Scientist: The target is an Lrp/AsnC ligand binding domain-containing protein from Phyllobacteriaceae, possibly just one domain of it: MKPVFVQLRCQPGKTYEVADALYKREIASELYSTSGDYDLLLKVYIEDGVDVGKFINDNVANIPGIVRSLTTLTFRAF

The starting design is a 71-residue minibinder: MSDREALALLMELAIPKLRAEGMKIFPDSRMALARAMGLEALEDMKRKGIELTEENIRKYMAGVSVMTVEN

The two are predicted to dock like this:
Amino acid sequence: MKPVFVQLRCQPGKTYEVADALYKREIASELYSTSGDYDLLLKVYIEDGVDVGKFINDNVANIPGIVRSLTTLTFRAF
Amino acid sequence: MSDREALALLMELAIPKLRAEGMKIFPDSRMALARAMGLEALEDMKRKGIELTEENIRKYMAGVSVMTVEN
């Protein structure tokens, strides 16, 4: 498994609803309220071999209330 | 060094990687991500039994690359 970070911009007044949906889907290892261009930052562990873009689209980006998202992948070179 | 000192150095090293990825938005969003990355790195170093020294932290982060994708 590897950690992936997703920052979410939510529609005004929808941040709590989006956060609740993320908790109910049990996909976020960590979830934070943030300031600036994004309202939420989540860390998600994704199994090796899983298409990260598809996973985020299927499990996160389809939640009502999300305006845009930014996904950050980290890599360790051995 | 302490966990707090290690986290501070990990964050400091994460920032330029995020700037290189063209994260041009508010510093608050970049700092929040750098902190999340630093915490994950700190926990990973502990899980692997890597001593928290400046040398080891710099070696750890030198092996980290990032890529961001806007959805």

How does it sit?

Colleague: Its C-terminal strand pairs through backbone hydrogen bonds with the target's Ser69 to Phe75. Its second helix lies across the target's sheet, with Leu33, Ala36 and Met37 against target Phe5, while the preceding loop reaches target Asp37. All structures and binding outcomes here are computed, and none has been checked by experiment.

Scientist: What happens with p.Phe26Ser, p.Leu33Tyr, p.Val64Trp and p.Val69Trp together?

Colleague: They are predicted to impair binding severely. Originally, Phe26 rests on target Asp37, Leu33 on target Phe5 and Thr72, and Val64 on target Arg76, while Val69 pairs with target Thr71. No reliable pose remains. Bulkier side chains may crowd the interface, but no single swap can be blamed.

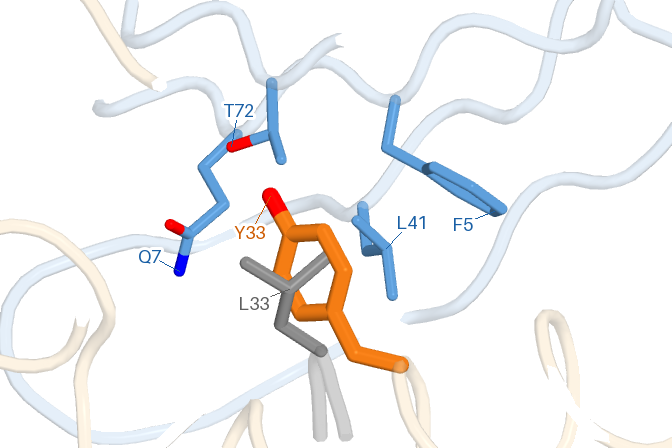
Binder swap p.Leu33Tyr near target Phe5, Gln7, Leu41 and Thr72, with the old side chain gray, the new one orange and target residues blue. Here and below, any dashes link polar atoms that lie close in one sampled model; the text goes by what most predictions agree on, which may be fewer bonds.

Scientist: And p.Met67Glu, in the strand?

Colleague: It ranks far lower, with no dependable placement. Met67 pairs with target Leu73 and lies against target Phe75. In this design, trading a greasy side chain for a charged one may weaken the strand's hold.

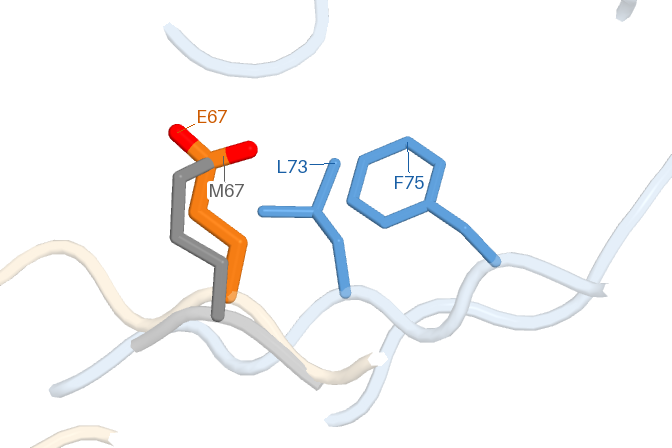
Binder swap p.Met67Glu beside target Leu73 and Phe75.

Scientist: What about p.Glu40Lys, in the second helix?

Colleague: That is predicted to be strongly deleterious. Glu40 touches target Pro3, forms a salt bridge with target Lys43 and hydrogen-bonds to target Tyr45. The variant's position is uncertain, but lysine would presumably turn that attraction into repulsion.

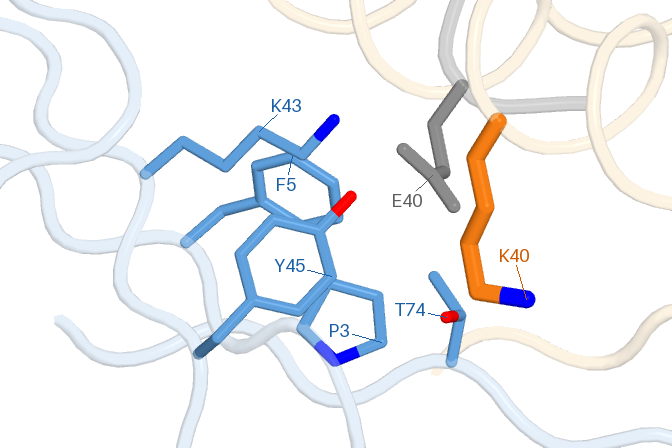
Binder swap p.Glu40Lys near target Pro3, Lys43 and Tyr45.

Scientist: How does p.Val69Gly fare?

Colleague: It is predicted to bind more weakly, and its pose is unresolved. Val69 bonds to target Thr71 through its backbone, which glycine could also do. However, valine favors a strand shape, so flexible glycine probably loosens the pairing.

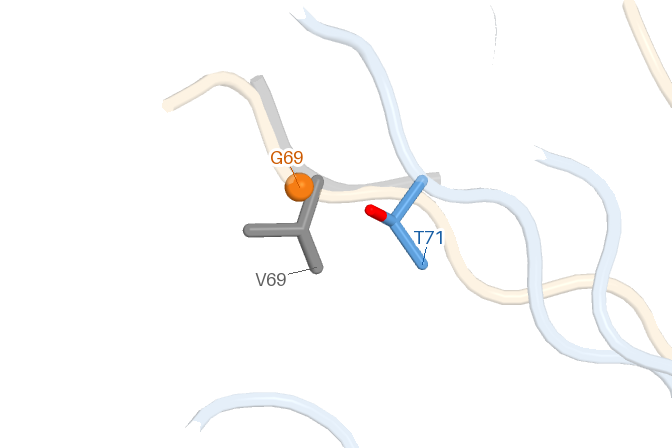
Binder swap p.Val69Gly opposite target Thr71.

Scientist: Suppose we combine p.Ile25Tyr, p.Phe26His, p.Ser29Tyr and p.Glu40Tyr?

Colleague: The combination ranks much lower and has no trustworthy pose. Loop residue Ile25 has no lasting target contact, but Phe26 touches target Asp37 and Ser29's backbone bonds to target Gln7. Losing Glu40's salt bridge is a plausible cause, though this step doesn't isolate it.

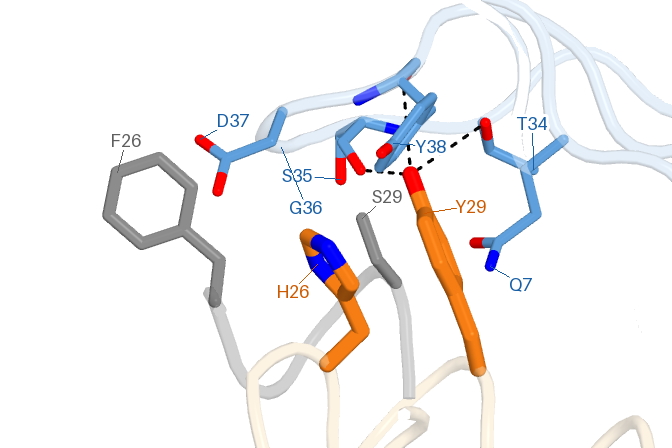
Binder swaps p.Ser29Tyr and p.Phe26His near target Gln7 and Thr34 to Tyr38.

Scientist: And p.Glu40Ile with p.Tyr60Phe?

Colleague: Together they are predicted to be very harmful, leaving the complex ill-defined. Tyr60, in the third helix, meets target Arg76 through packing and a backbone hydrogen bond, both possible for phenylalanine. Suspicion therefore falls on isoleucine, which offers target Lys43 no charge.

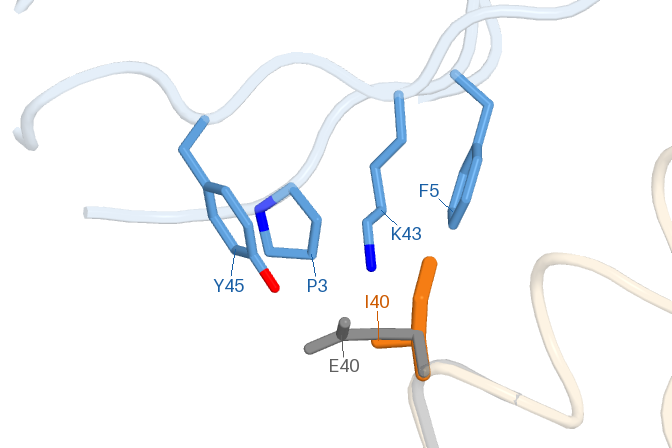
Binder swap p.Glu40Ile, overlaid on the earlier pose, near target Pro3, Phe5, Lys43 and Tyr45.

Scientist: What does p.Phe26Glu do?

Colleague: It is predicted to improve binding, and this becomes the working design. Phe26 only leans on target Asp37, whereas Glu26 also touches target Gly36 and hydrogen-bonds to the Asp37 backbone. That bond may outweigh the neighboring negative charges. Binder Ala32, Ala36 and Met37 also gain packing on target Thr34, Leu41 and Thr74, respectively, although binder Asn71 loses a bond to target Ser69.

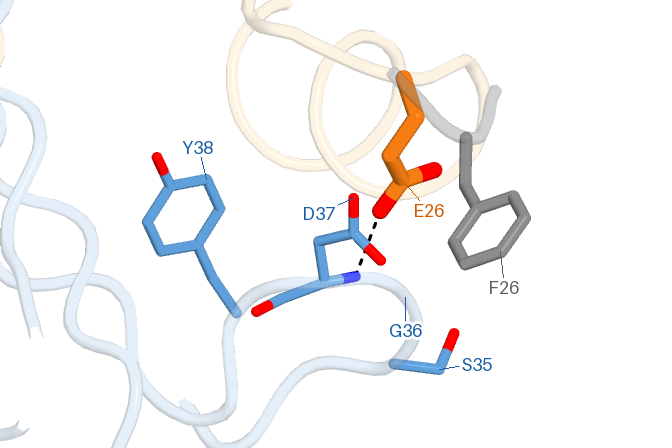
Binder swap p.Phe26Glu beside target Ser35 to Tyr38.

Scientist: From there, p.Ala32Val?

Colleague: It ranks lower. Valine keeps alanine's contact with target Thr34 and adds target Leu41, and Asn71 regains its bond. But Ala36 loses target Leu41, and Glu26 loses its bond to the target's loop. The extra bulk may nudge the helix out of place.

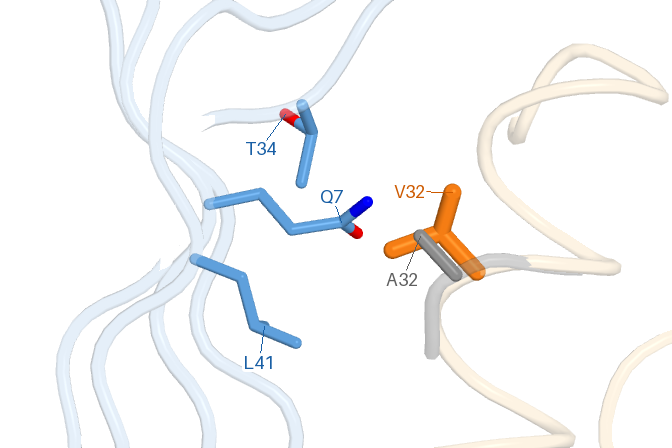
Binder swap p.Ala32Val near target Gln7, Thr34 and Leu41.

Scientist: How about p.Lys24Leu, p.Leu33Phe, p.Val66Ala and p.Val69Gly?

Colleague: Predicted binding is far weaker, with no convincing pose. Lys24 has no regular target contact and Val66 only grazes the target's strand, but Leu33 nestles among target Phe5, Gln7, Leu41 and Thr72. Phenylalanine may fit poorly there, and Gly69 is already unfavorable alone in the starting design.

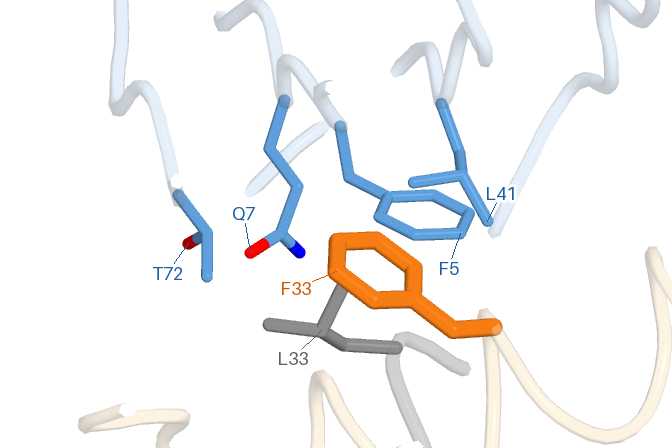
Binder swap p.Leu33Phe among target Phe5, Gln7, Leu41 and Thr72.

Scientist: And p.Leu18Asn, p.Ser29Thr, p.Glu40Leu and p.Asn71Tyr?

Colleague: This set is predicted to be highly deleterious, and no clear arrangement emerges. Leu18, in the first helix, has no consistent target contact, while Ser29 and Asn71 use their backbones to bind target Gln7 and Ser69. Again the Glu40 salt bridge is removed, though the other swaps could contribute.

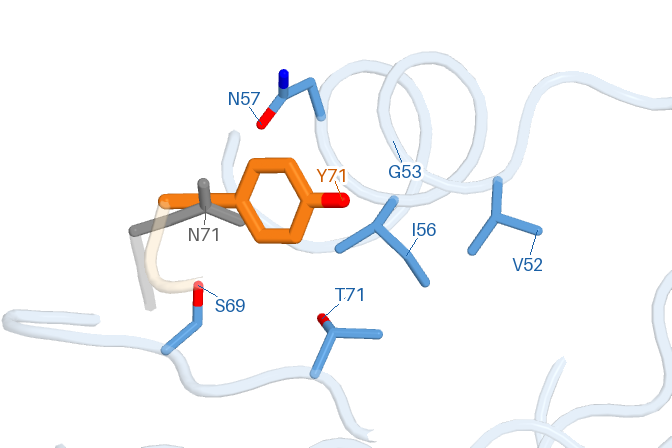
Binder swap p.Asn71Tyr near target Ile56, Asn57, Ser69 and Thr71.

Scientist: What comes of p.Asp28Asn, p.Ala32Pro, p.Leu39Ile and p.Glu70Leu?

Colleague: They rank far lower, without a credible pose. Ala32 sits against target Thr34, and the other three only brush the target. Proline within the second helix could distort it, but that is an inference from a mixed step.

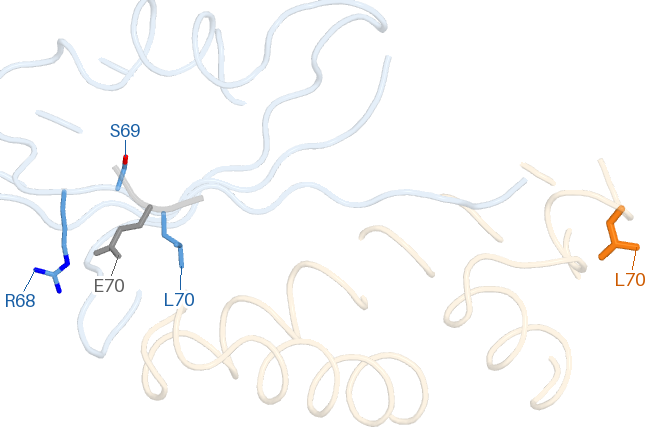
Binder swap p.Glu70Leu, overlaid on the earlier pose, near target Arg68, Ser69 and Leu70.

Scientist: And p.Ser65His, in the strand?

Colleague: It is predicted to be neutral, so the working design stands. Histidine keeps the backbone bond to target Phe75 and adds packing on that residue and target Ala77. Meanwhile, Val64 loses target Arg76 and Met67 loses target Phe75, so gains and losses may cancel.

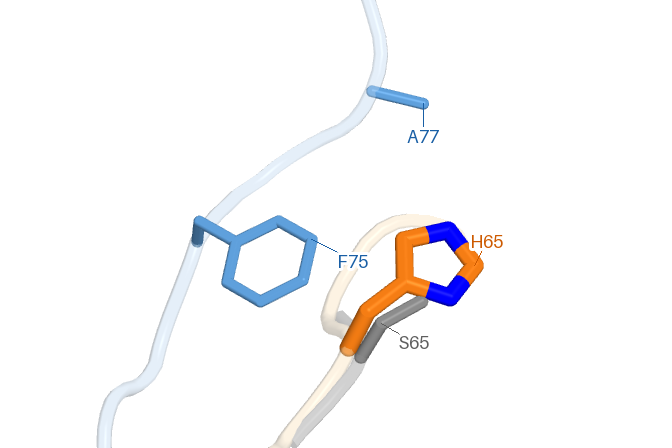
Binder swap p.Ser65His beside target Phe75 and Ala77.

Scientist: What about p.Glu70Asp?

Colleague: That swap is predicted to impair binding. Glu70 skims target Arg68, Ser69 and Leu70, and the shorter aspartate no longer reaches Arg68. Farther away, Asp28 gains packing on target Gly36, but Glu26 loses its loop bond and Ala32 leaves target Thr34. The light local contacts don't readily explain this.

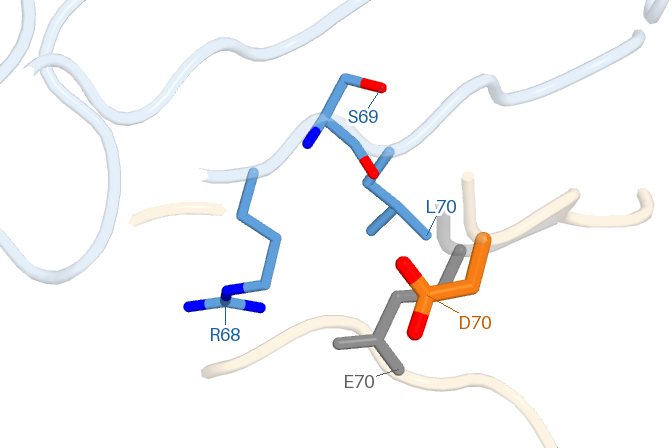
Binder swap p.Glu70Asp near target Arg68, Ser69 and Leu70.

Scientist: And p.Glu43Leu with p.Met67Asp?

Colleague: The pair ranks much lower and has no settled pose. Binder Glu43, in the second helix, lies near target Glu30 but forms a salt bridge with target Lys43, which leucine cannot. Aspartate suits strands poorly and may disturb the pairing with target Leu73. Either could matter.

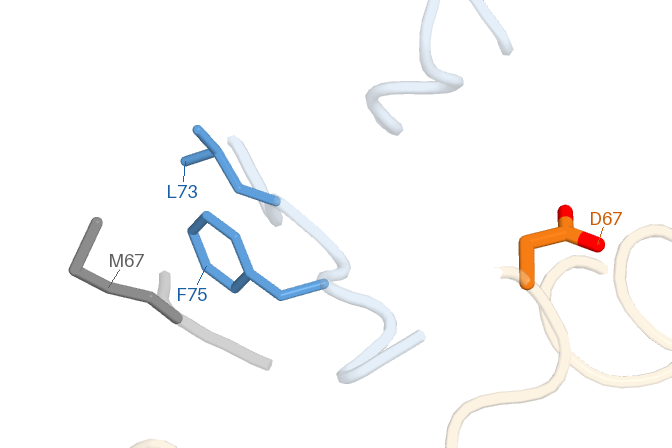
Binder swap p.Met67Asp, overlaid on the earlier pose, beside target Leu73 and Phe75.

Scientist: How do p.Asp28Glu and p.Tyr60Asp fare?

Colleague: They are predicted to be beneficial, and both join the working design. Asp28 scarcely reaches the target, whereas the longer Glu28 hydrogen-bonds to target Ser35 and rests on target Gly36. Asp60 keeps the backbone bond to target Arg76 and replaces tyrosine's packing with a salt bridge. Met37 loses target Thr74. Both new polar contacts look useful, but their shares can't be separated.

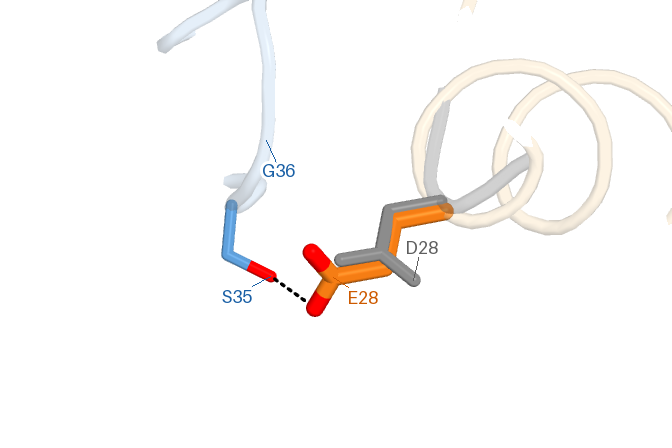
Binder swap p.Asp28Glu beside target Ser35 and Gly36.

Scientist: What about p.Pro27Asp, p.Ser65His, p.Met67Glu and p.Val69Ile?

Colleague: This variant is predicted to bind more tightly, so all four carry forward. The strand residues keep their backbone bonds, and Ile69 adds hydrophobic packing on target Leu73. Position 27 has no stable target contact before or after. Binder Ser29 gains bonds to target Asp37 and Tyr38, and Met23 reaches target Leu70, while Thr68 loses a bond to target Thr72. Glu67 still lies against target Phe75, so its earlier penalty seems to depend on context. No swap earns individual credit.

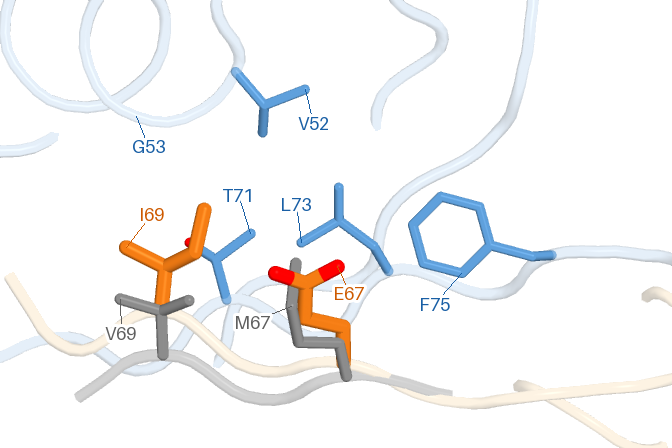
Binder swaps p.Met67Glu and p.Val69Ile near target Val52, Thr71, Leu73 and Phe75.

Scientist: And p.Arg30Asn, in the second helix?

Colleague: It ranks higher and enters the working design. Arg30 has no persistent target contact, but Asn30 hydrogen-bonds to target Gln7, plausibly because two amides pair well. Asp27 now touches target Gly36 and bonds to the target's Asp37 backbone despite their like charges. Glu26 gives up its bonds there, and Met23 leaves target Leu70.

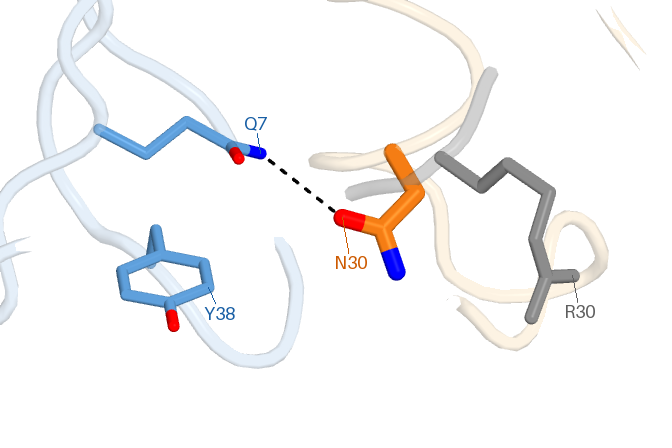
Binder swap p.Arg30Asn near target Gln7 and Tyr38.

Scientist: Which design is best overall?

Colleague: That one, which ranks far above the start and has a confidently predicted interface: MSDREALALLMELAIPKLRAEGMKIEDESNMALARAMGLEALEDMKRKGIELTEENIRKDMAGVHVETIEN

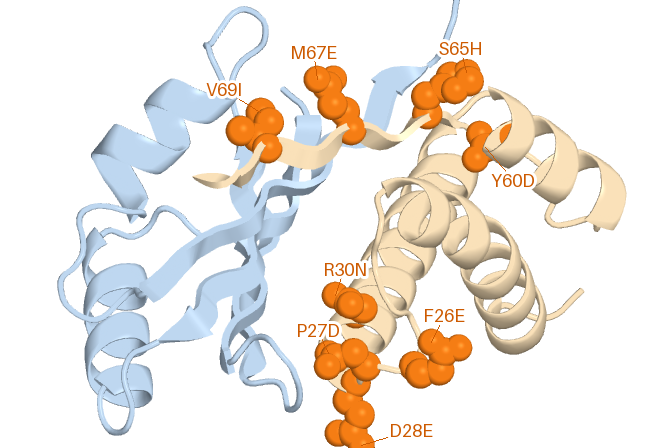
The final complex, with the target pale blue, the binder pale orange and side chains that differ from the start as orange spheres.

Scientist: So what does this target want?

Colleague: The predictions favor a binder strand paired along target Ser69 to Phe75, with a branched hydrophobic residue at 69; isoleucine there reaches target Val52 and Leu73. Binder Leu33, Ala36 and Met37 provide a nonpolar face for target Phe5. Acidic residues at 40 and 60 meet target Lys43 and Arg76. Polar residues at 27 to 30 engage the target's Ser35 to Tyr38 loop and Gln7, with asparagine favored at 30.

The predictions argue against valine in place of Ala32, glycine at 69 and aspartate at 70. Every variant lacking Glu40 ranks far lower, although only lysine is tested alone. Aromatics at 33 appear only in unfavorable combinations, so they are merely suspect, and glutamate at 67 is tolerated only alongside other changes.